# Changing a minibinder against RimI

The target is the ribosomal protein S18 acetylase RimI from Clostridium.

Target sequence: MIERKSGILEKKLIKEIRKIEKVCKKNDNIIRDINLDSSLNFNQEMNHTFLYYSDDKTLIGFLYMFVPTSEEAEIQGFILPKYRGKGYFKELLREAENELRQYDVDEILFVLEFNPESAKDSLAGIDAEYEFTEYSMEYVGNLNELESTEHSDIKILEAIDEDLEELVEISKRSFGESEEEAKGYIMKSLKADNRIQYKVTYKKECIGLAGVYIEETEATIFGFGILPEYRGSGLGKQVLKLILIELRHKNVDEILIDVDSNNEVAFELYKKMGFNIEVAFDYYRRKI

Starting binder: SSAEYLEKIKRNSDPLNFFLQEAWVKRIRQSPKGRRKKYIKLFEEFLKKHFSKKEQDFLLLFV

A model of the two together, with the target as the first chain:
Amino acid sequence: MIERKSGILEKKLIKEIRKIEKVCKKNDNIIRDINLDSSLNFNQEMNHTFLYYSDDKTLIGFLYMFVPTSEEAEIQGFILPKYRGKGYFKELLREAENELRQYDVDEILFVLEFNPESAKDSLAGIDAEYEFTEYSMEYVGNLNELESTEHSDIKILEAIDEDLEELVEISKRSFGESEEEAKGYIMKSLKADNRIQYKVTYKKECIGLAGVYIEETEATIFGFGILPEYRGSGLGKQVLKLILIELRHKNVDEILIDVDSNNEVAFELYKKMGFNIEVAFDYYRRKI
Amino acid sequence: SSAEYLEKIKRNSDPLNFFLQEAWVKRIRQSPKGRRKKYIKLFEEFLKKHFSKKEQDFLLLFV
């Protein structure tokens, strides 16, 4: 029996959903909970949660939709391991698709946490195309053993407001962003109390940039880029090493970096530096 | 300070719109990096409708 929910989920229901997640997370060796806040869905009357109950009224699985616009729905969900392979998720999906059609939403993006070493077939029998994976990587090397290279021509400097125009140009050339996009991201980093914008110099020339977002003792490296003409010579490894040393000096002990599966060069660099995948998310698209 | 200005924005804004900006910030921070850029763009569209330019620029510092 399938129940459909709109609006704010009751605390009792959230507790039932979290129990399902706990079982699935242990069985599947995954770690992330679904963000169940529906307040940002474009239509507050649309059902966003679909729940499968057994005949004895035990919750056996659920499907959740995040639908901030009518362009697509992001779908996540879990079926208890002992009820898998019996078509229950397909029944939930059919109900979700019927709802989406009523609100003129015709694309689904399935978001799945993946562990490459576990057996899986999470979307078996469902017509969806893999789009990309995002890896969230954590540094697992020994920060205390890192040493600066005293004779390196590479330096990192905390940027100041006067660096804005230079960093905008570097960002445009490194990422292919518009001037407006690059300026927006760099200005946020320069002004935010919880962010540090670095510029990277090689022989006194600015060749790259990186930002860090710091919360207590955890940091995330973002916007790491080096000009194309300086890539492939080991400079990226040296820059990351300098950033890690700076974060150690700031009493950071948990360091994260994200990478798209299509960026094989950056992924291999981060692995060689001592980053391991903490979480991977696979994205699959389906037109309905 | 940043906390003082955020409190000023809270006092001067519609309570629902202030709640929704908090929900957007939380959603963006909890999202995988591949989705954040899209959500920031949606957040900017929301902010343009409900907050002054100065307030928009400040609130975007949190994402």

All structures and binding effects here are computed rather than measured, so they may be mistaken.

## L20A, K37Q and L60F

Q: With the starting binder as parent, what happens when we make L20A in helix 2, K37Q in helix 3 and L60F in helix 4?

A: The design is predicted to bind much more weakly and is dropped. In the parent, L20 rests on target S39 and L60 on target K188, while K37 forms a salt bridge with target E177 and lies against target Y185. Alanine shortens a side chain, glutamine removes a charge and phenylalanine adds bulk. The new binder cannot be placed reliably, and no single change can be blamed.

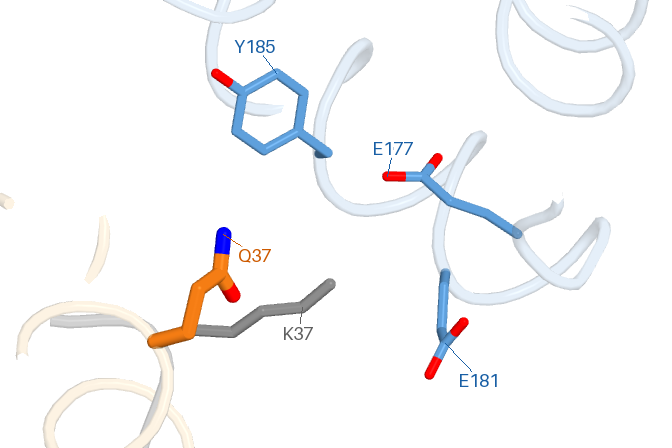
K37Q with target E177, E181 and Y185, showing the old side chain in gray, the new one in orange and target residues in blue. The close-ups each come from a single predicted structure, whose polar contacts are dashed; the text counts only contacts that most of the models share.

## R27W, K37H and V63E

Q: What about R27W and K37H, together with V63E at the binder's C-terminus?

A: The modelled interface deteriorates sharply, so the parent stays. Its R27 lies against target N35, L40 and F66 and hydrogen-bonds to the backbone of target D37, a combination that rigid tryptophan may struggle to reproduce. Histidine may also lose the salt bridge to target E177, while V63 holds target R195 through its backbone. With the new binding position uncertain, these effects cannot be separated.

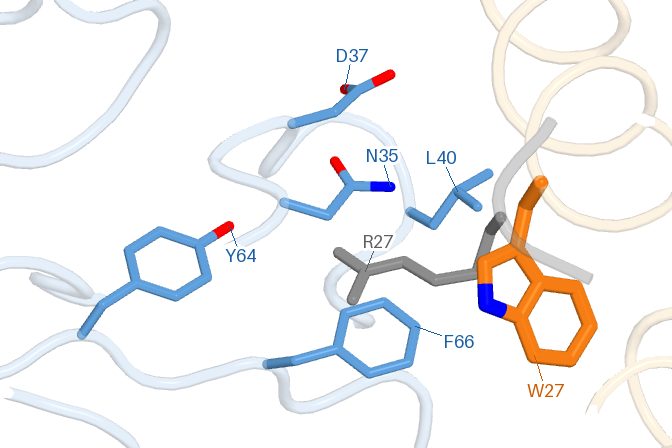
R27W overlaid on the parent's pose, with target N35, D37, L40, Y64 and F66.

## S52T

Q: How does the binder respond to S52T, an added methyl group in a loop?

A: This change is predicted to be strongly deleterious and is not kept. Binder S52 has no stable contact with the target, yet the threonine version has no dependable placement. The contacts do not explain this.

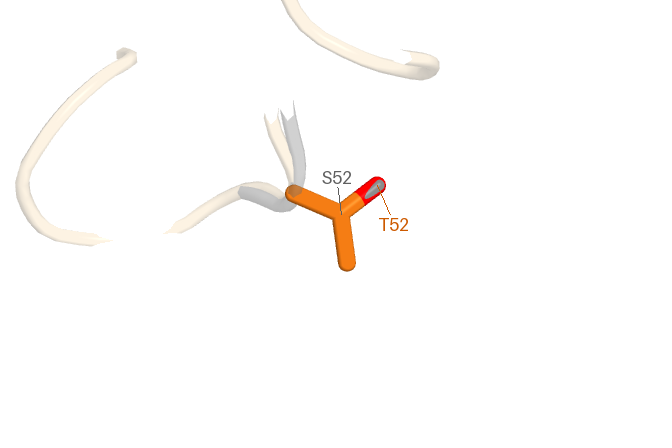
S52T overlaid on the parent's pose, with no target residue near enough to draw.

## A23V, W24F and R29I

Q: Suppose binder helix 2 takes A23V, W24F and R29I. What follows?

A: Predicted binding is far weaker, and we keep the parent. There, A23 and W24 both meet target L40, W24 also covers target P68, and R29 hydrogen-bonds to target Y213. Valine needs more room, phenylalanine offers a smaller ring surface and isoleucine's side chain cannot hydrogen-bond. Any of these might contribute, but the new complex is too uncertain to tell.

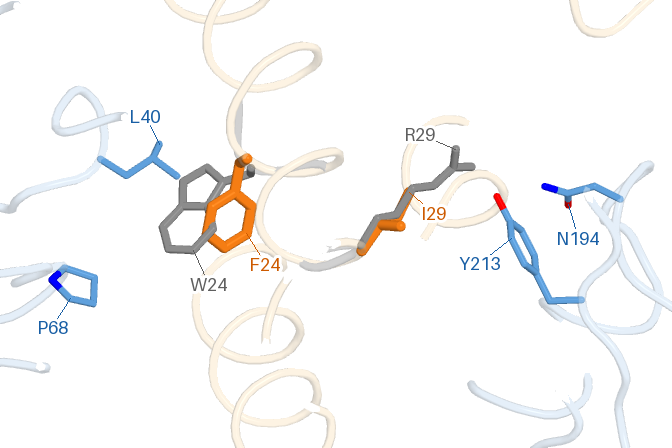
R29I and W24F overlaid on the parent's pose, with target L40, P68, N194 and Y213.

## S2A

Q: What does S2A, at the start of binder helix 1, do?

A: It makes the modelled interface much worse and is discarded. Binder S2 only grazes target D193, but without its hydroxyl the design finds no convincing binding position. So faint a contact hardly accounts for so large an effect.

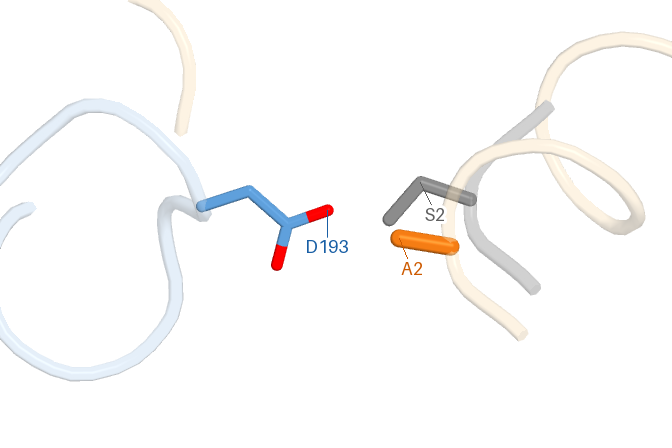
S2A with target D193.

## R35N, K38H and L61R

Q: How do R35N and K38H in binder helix 3 fare alongside L61R in helix 4?

A: Together they are predicted to be highly deleterious, leaving the parent in place. Its R35 forms salt bridges with target E72 and E74 and leans on target L109 and Y283. Binder K38 also pairs with target E72, and binder L61 touches target K191. The new contacts are unresolved, but removing positive charge beside glutamates while adding it beside a lysine is plausibly costly.

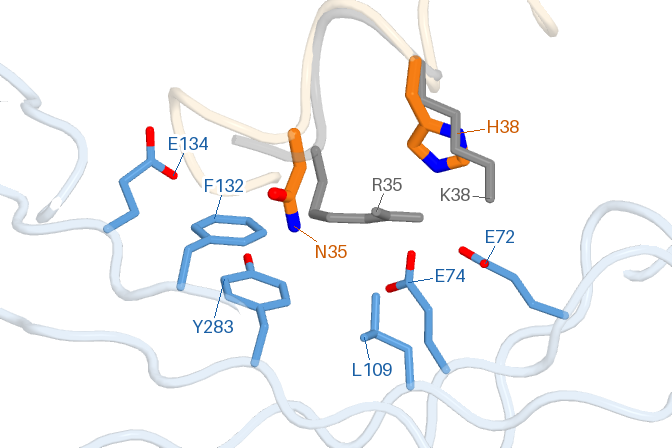
R35N and K38H overlaid on the parent's pose, with target E72, E74, L109, F132, E134 and Y283.

## Y39H

Q: What if Y39H exchanges one ring for another in binder helix 3?

A: The design is predicted to bind far more weakly, so tyrosine stays. Binder Y39 sets its ring against target F66 and hydrogen-bonds to target E74. Histidine is shorter and more polar, and probably cannot do both jobs, although no reliable arrangement emerges to show this.

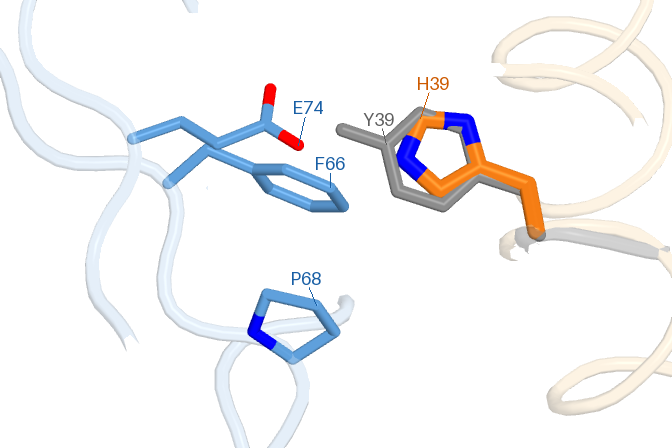
Y39H overlaid on the parent's pose, with target F66, P68 and E74.

## V63M

Q: And V63M alone, at the end of the binder chain?

A: The modelled interface deteriorates severely, and valine is retained. Binder V63 hydrogen-bonds to target R195 through its backbone, which methionine could in principle do too. That contact does not explain why the binder's placement becomes uncertain.

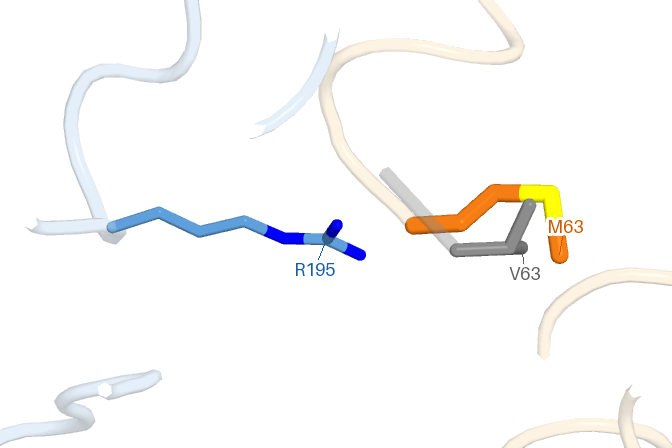
V63M overlaid on the parent's pose, with target R195.

## D14P

Q: What comes of D14P, in the loop between binder helices 1 and 2?

A: This design is predicted to bind much more tightly and becomes the parent. Neither aspartate nor proline makes lasting contact with the target. Elsewhere, binder R29 loses its hydrogen bond to target Y213, and binder K37 lets go of target E177 and Y185, so the contacts do not explain the gain. Proline restricts the backbone and may steady the loop in a shape that suits binding.

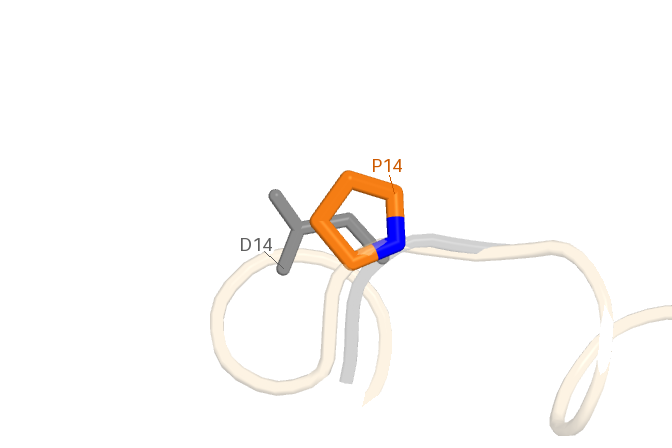
D14P, with no target residue near enough to draw.

## L42P

Q: What happens with L42P, in binder helix 3?

A: The change is predicted to be strongly deleterious and is set aside. Binder L42 sits against target P68 and T69, whereas the proline design cannot be positioned with confidence. Proline lacks both leucine's reach and the amide hydrogen that a helix uses, so it may spoil the packing and distort the helix.

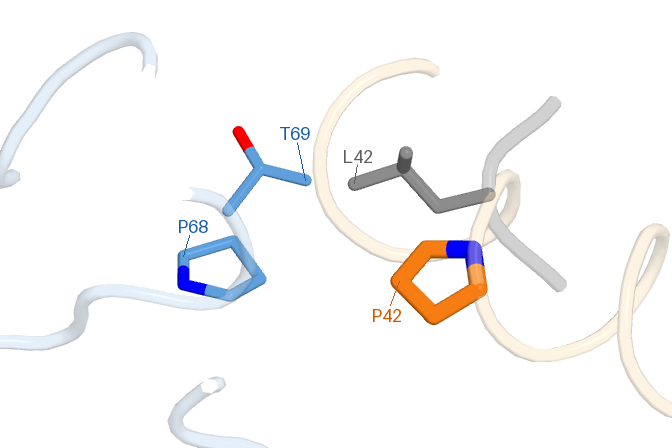
L42P overlaid on the parent's pose, with target P68 and T69.

## L20A, R35K and I40R

Q: How does the parent take L20A in helix 2 with R35K and I40R in helix 3?

A: Predicted binding weakens greatly, and none of these changes is kept. In the parent, L20 meets target S39 and I40 brushes target K188. Binder R35 bridges target E72 and E74 and lies along target L109 and Y283, despite the nearby positive charge of target R285. Lysine keeps the charge but lacks arginine's broad hydrogen-bonding head, alanine offers less surface, and binder R40 might repel target K188. Without a trustworthy complex, each remains only a possible cause.

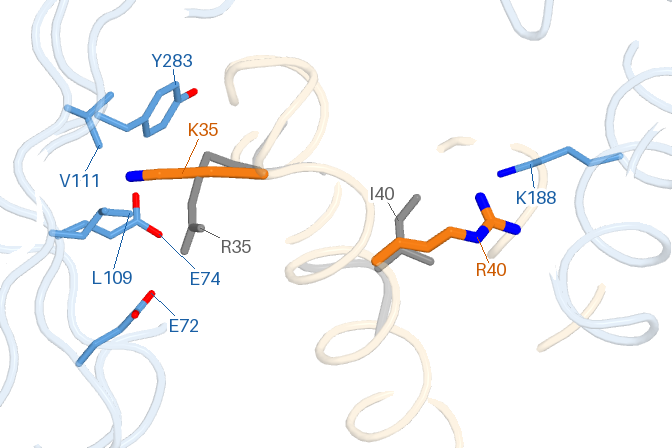
R35K and I40R overlaid on the parent's pose, with target E72, E74, L109, V111, K188 and Y283.

## L16E, R29K and S31A

Q: What do L16E and R29K in binder helix 2 do when joined by S31A in the following loop?

A: The modelled interface improves, and this design, still carrying D14P, becomes the parent. Binder position 16 has no steady contact before or after. Binder K29 and A31 now lightly touch target Y213 and R32, respectively, where their predecessors had no stable partners. Binder K38 also moves its salt bridge from target E72 to E71. The gain may reflect small adjustments in fit, and the credit belongs to the set.

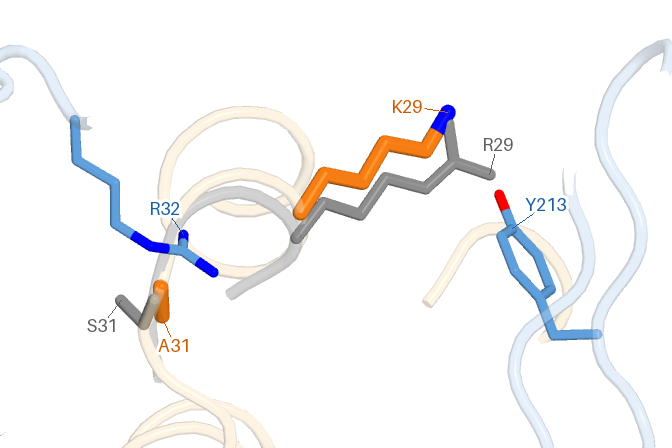
R29K and S31A with target R32 and Y213.

## K10R

Q: What is the effect of K10R in binder helix 1?

A: It is predicted to be about neutral, so the parent stands. Neither side chain engages the target consistently and both are positive, which presumably leaves the interface much as it was.

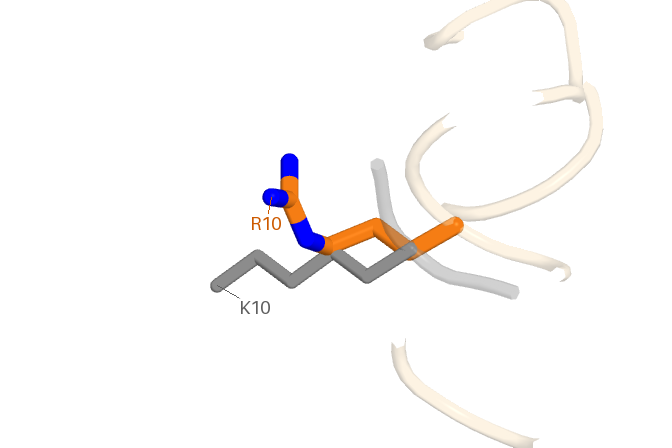
K10R, with no target residue near enough to draw.

## S52T on the current parent

Q: How does the loop change S52T fare on this parent?

A: Predicted binding is essentially unchanged, and serine stays. Neither residue holds a contact with the target. The same change is predicted to be very harmful in the starting binder, so its effect depends on the surrounding sequence. Perhaps the starting binder's modelled placement is easily upset, which calls for caution in reading the other large losses on that parent.

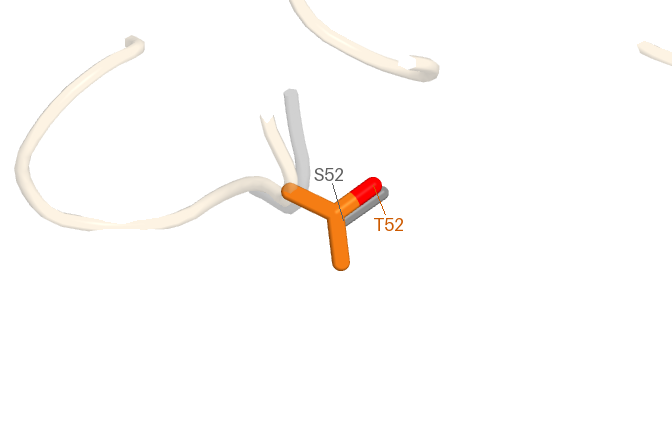
S52T, with no target residue near enough to draw.

## A23E, R27K and P32R

Q: Suppose we make A23E and R27K in binder helix 2, plus P32R in the next loop. What then?

A: The design is predicted to bind far more weakly and is dropped. The parent's A23 nestles against target L40 and its P32 against target F281. Its R27 hydrogen-bonds to the target's N35 side chain and N35 and D37 backbone, while lying against target N35, L40 and F66. The new complex is poorly defined. Charges may be unwelcome at the two nonpolar contacts, and lysine may fail to sustain arginine's network, but no change is tested alone.

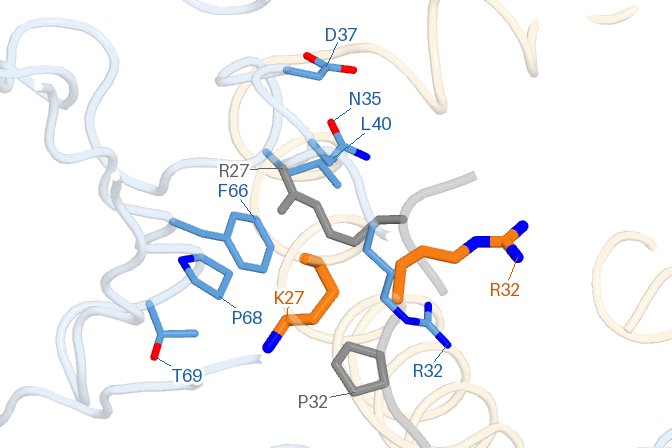
P32R and R27K overlaid on the parent's pose, with target R32, N35, D37, L40, F66, P68 and T69.

## G34N

Q: What if G34N adds a side chain near the start of binder helix 3?

A: The predicted effect is roughly neutral, and the parent is retained. Asparagine preserves glycine's backbone hydrogen bond to target E134, adds hydrogen bonds to target E134 and D260, and fits against target F132, E134 and Y283. Binder R35 also gains packing with target E74. The cost of stripping water from these polar groups may offset the added contacts.

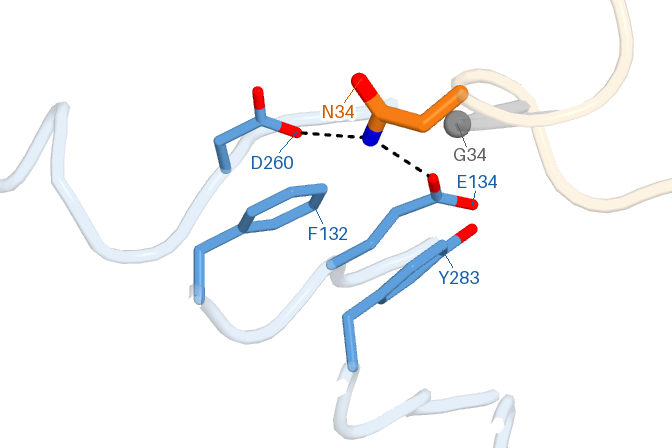
G34N with target F132, E134, D260 and Y283.

## D14P, L16E, R29K and S31A together

The best design overall carries these four changes. It is predicted to bind much more tightly than the starting binder, with a confidently modelled interface.

Final binder: SSAEYLEKIKRNSPPENFFLQEAWVKRIKQAPKGRRKKYIKLFEEFLKKHFSKKEQDFLLLFV

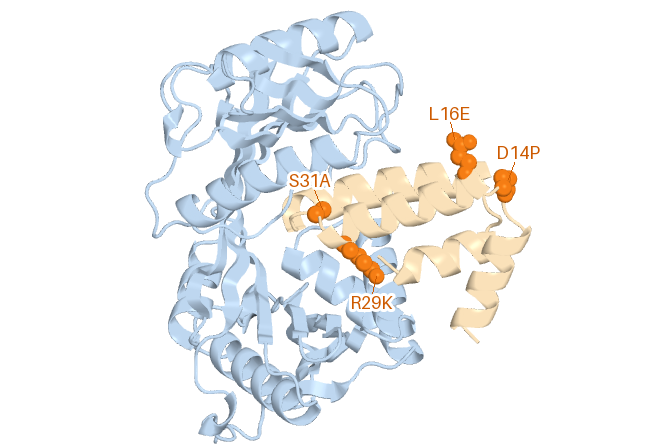
The whole final complex, with the target pale blue, the binder pale orange and side chains that differ from the start as orange spheres.

Q: What does this target want from a binder?

A: In binder helix 2, the predictions favor a nonpolar face, with F19, L20, a small A23 and a broad W24 covering target S39, L40, F66 and P68. Beside them, arginine at binder position 27 combines packing with hydrogen bonds to target N35 and D37. Binder Q30 adds hydrogen bonds to target R32 and N35, and binder P32 rests on target F281.

In helix 3, they favor positive side chains facing the target's glutamates: binder R35 with target E72 and E74, binder K37 with target E181, and binder K38 with target E71. Binder K33 and G34 meet target E134. Single changes support tyrosine over histidine at binder position 39, against target F66 and E74, and leucine over proline at 42, against target P68. Near the binder's end, L61 lies along target K188, K191 and A192, and the V63 backbone holds target R195.

Away from the interface, the predictions favor proline at binder loop position 14, the clearest single gain, with E16, K29 and A31 helping as a group. They argue against proline within helix 3. More tentatively, since those changes come in groups, they argue against replacing binder R27 or R35, shrinking the nonpolar face or putting charges on it. Extra contacts alone do not guarantee tighter predicted binding.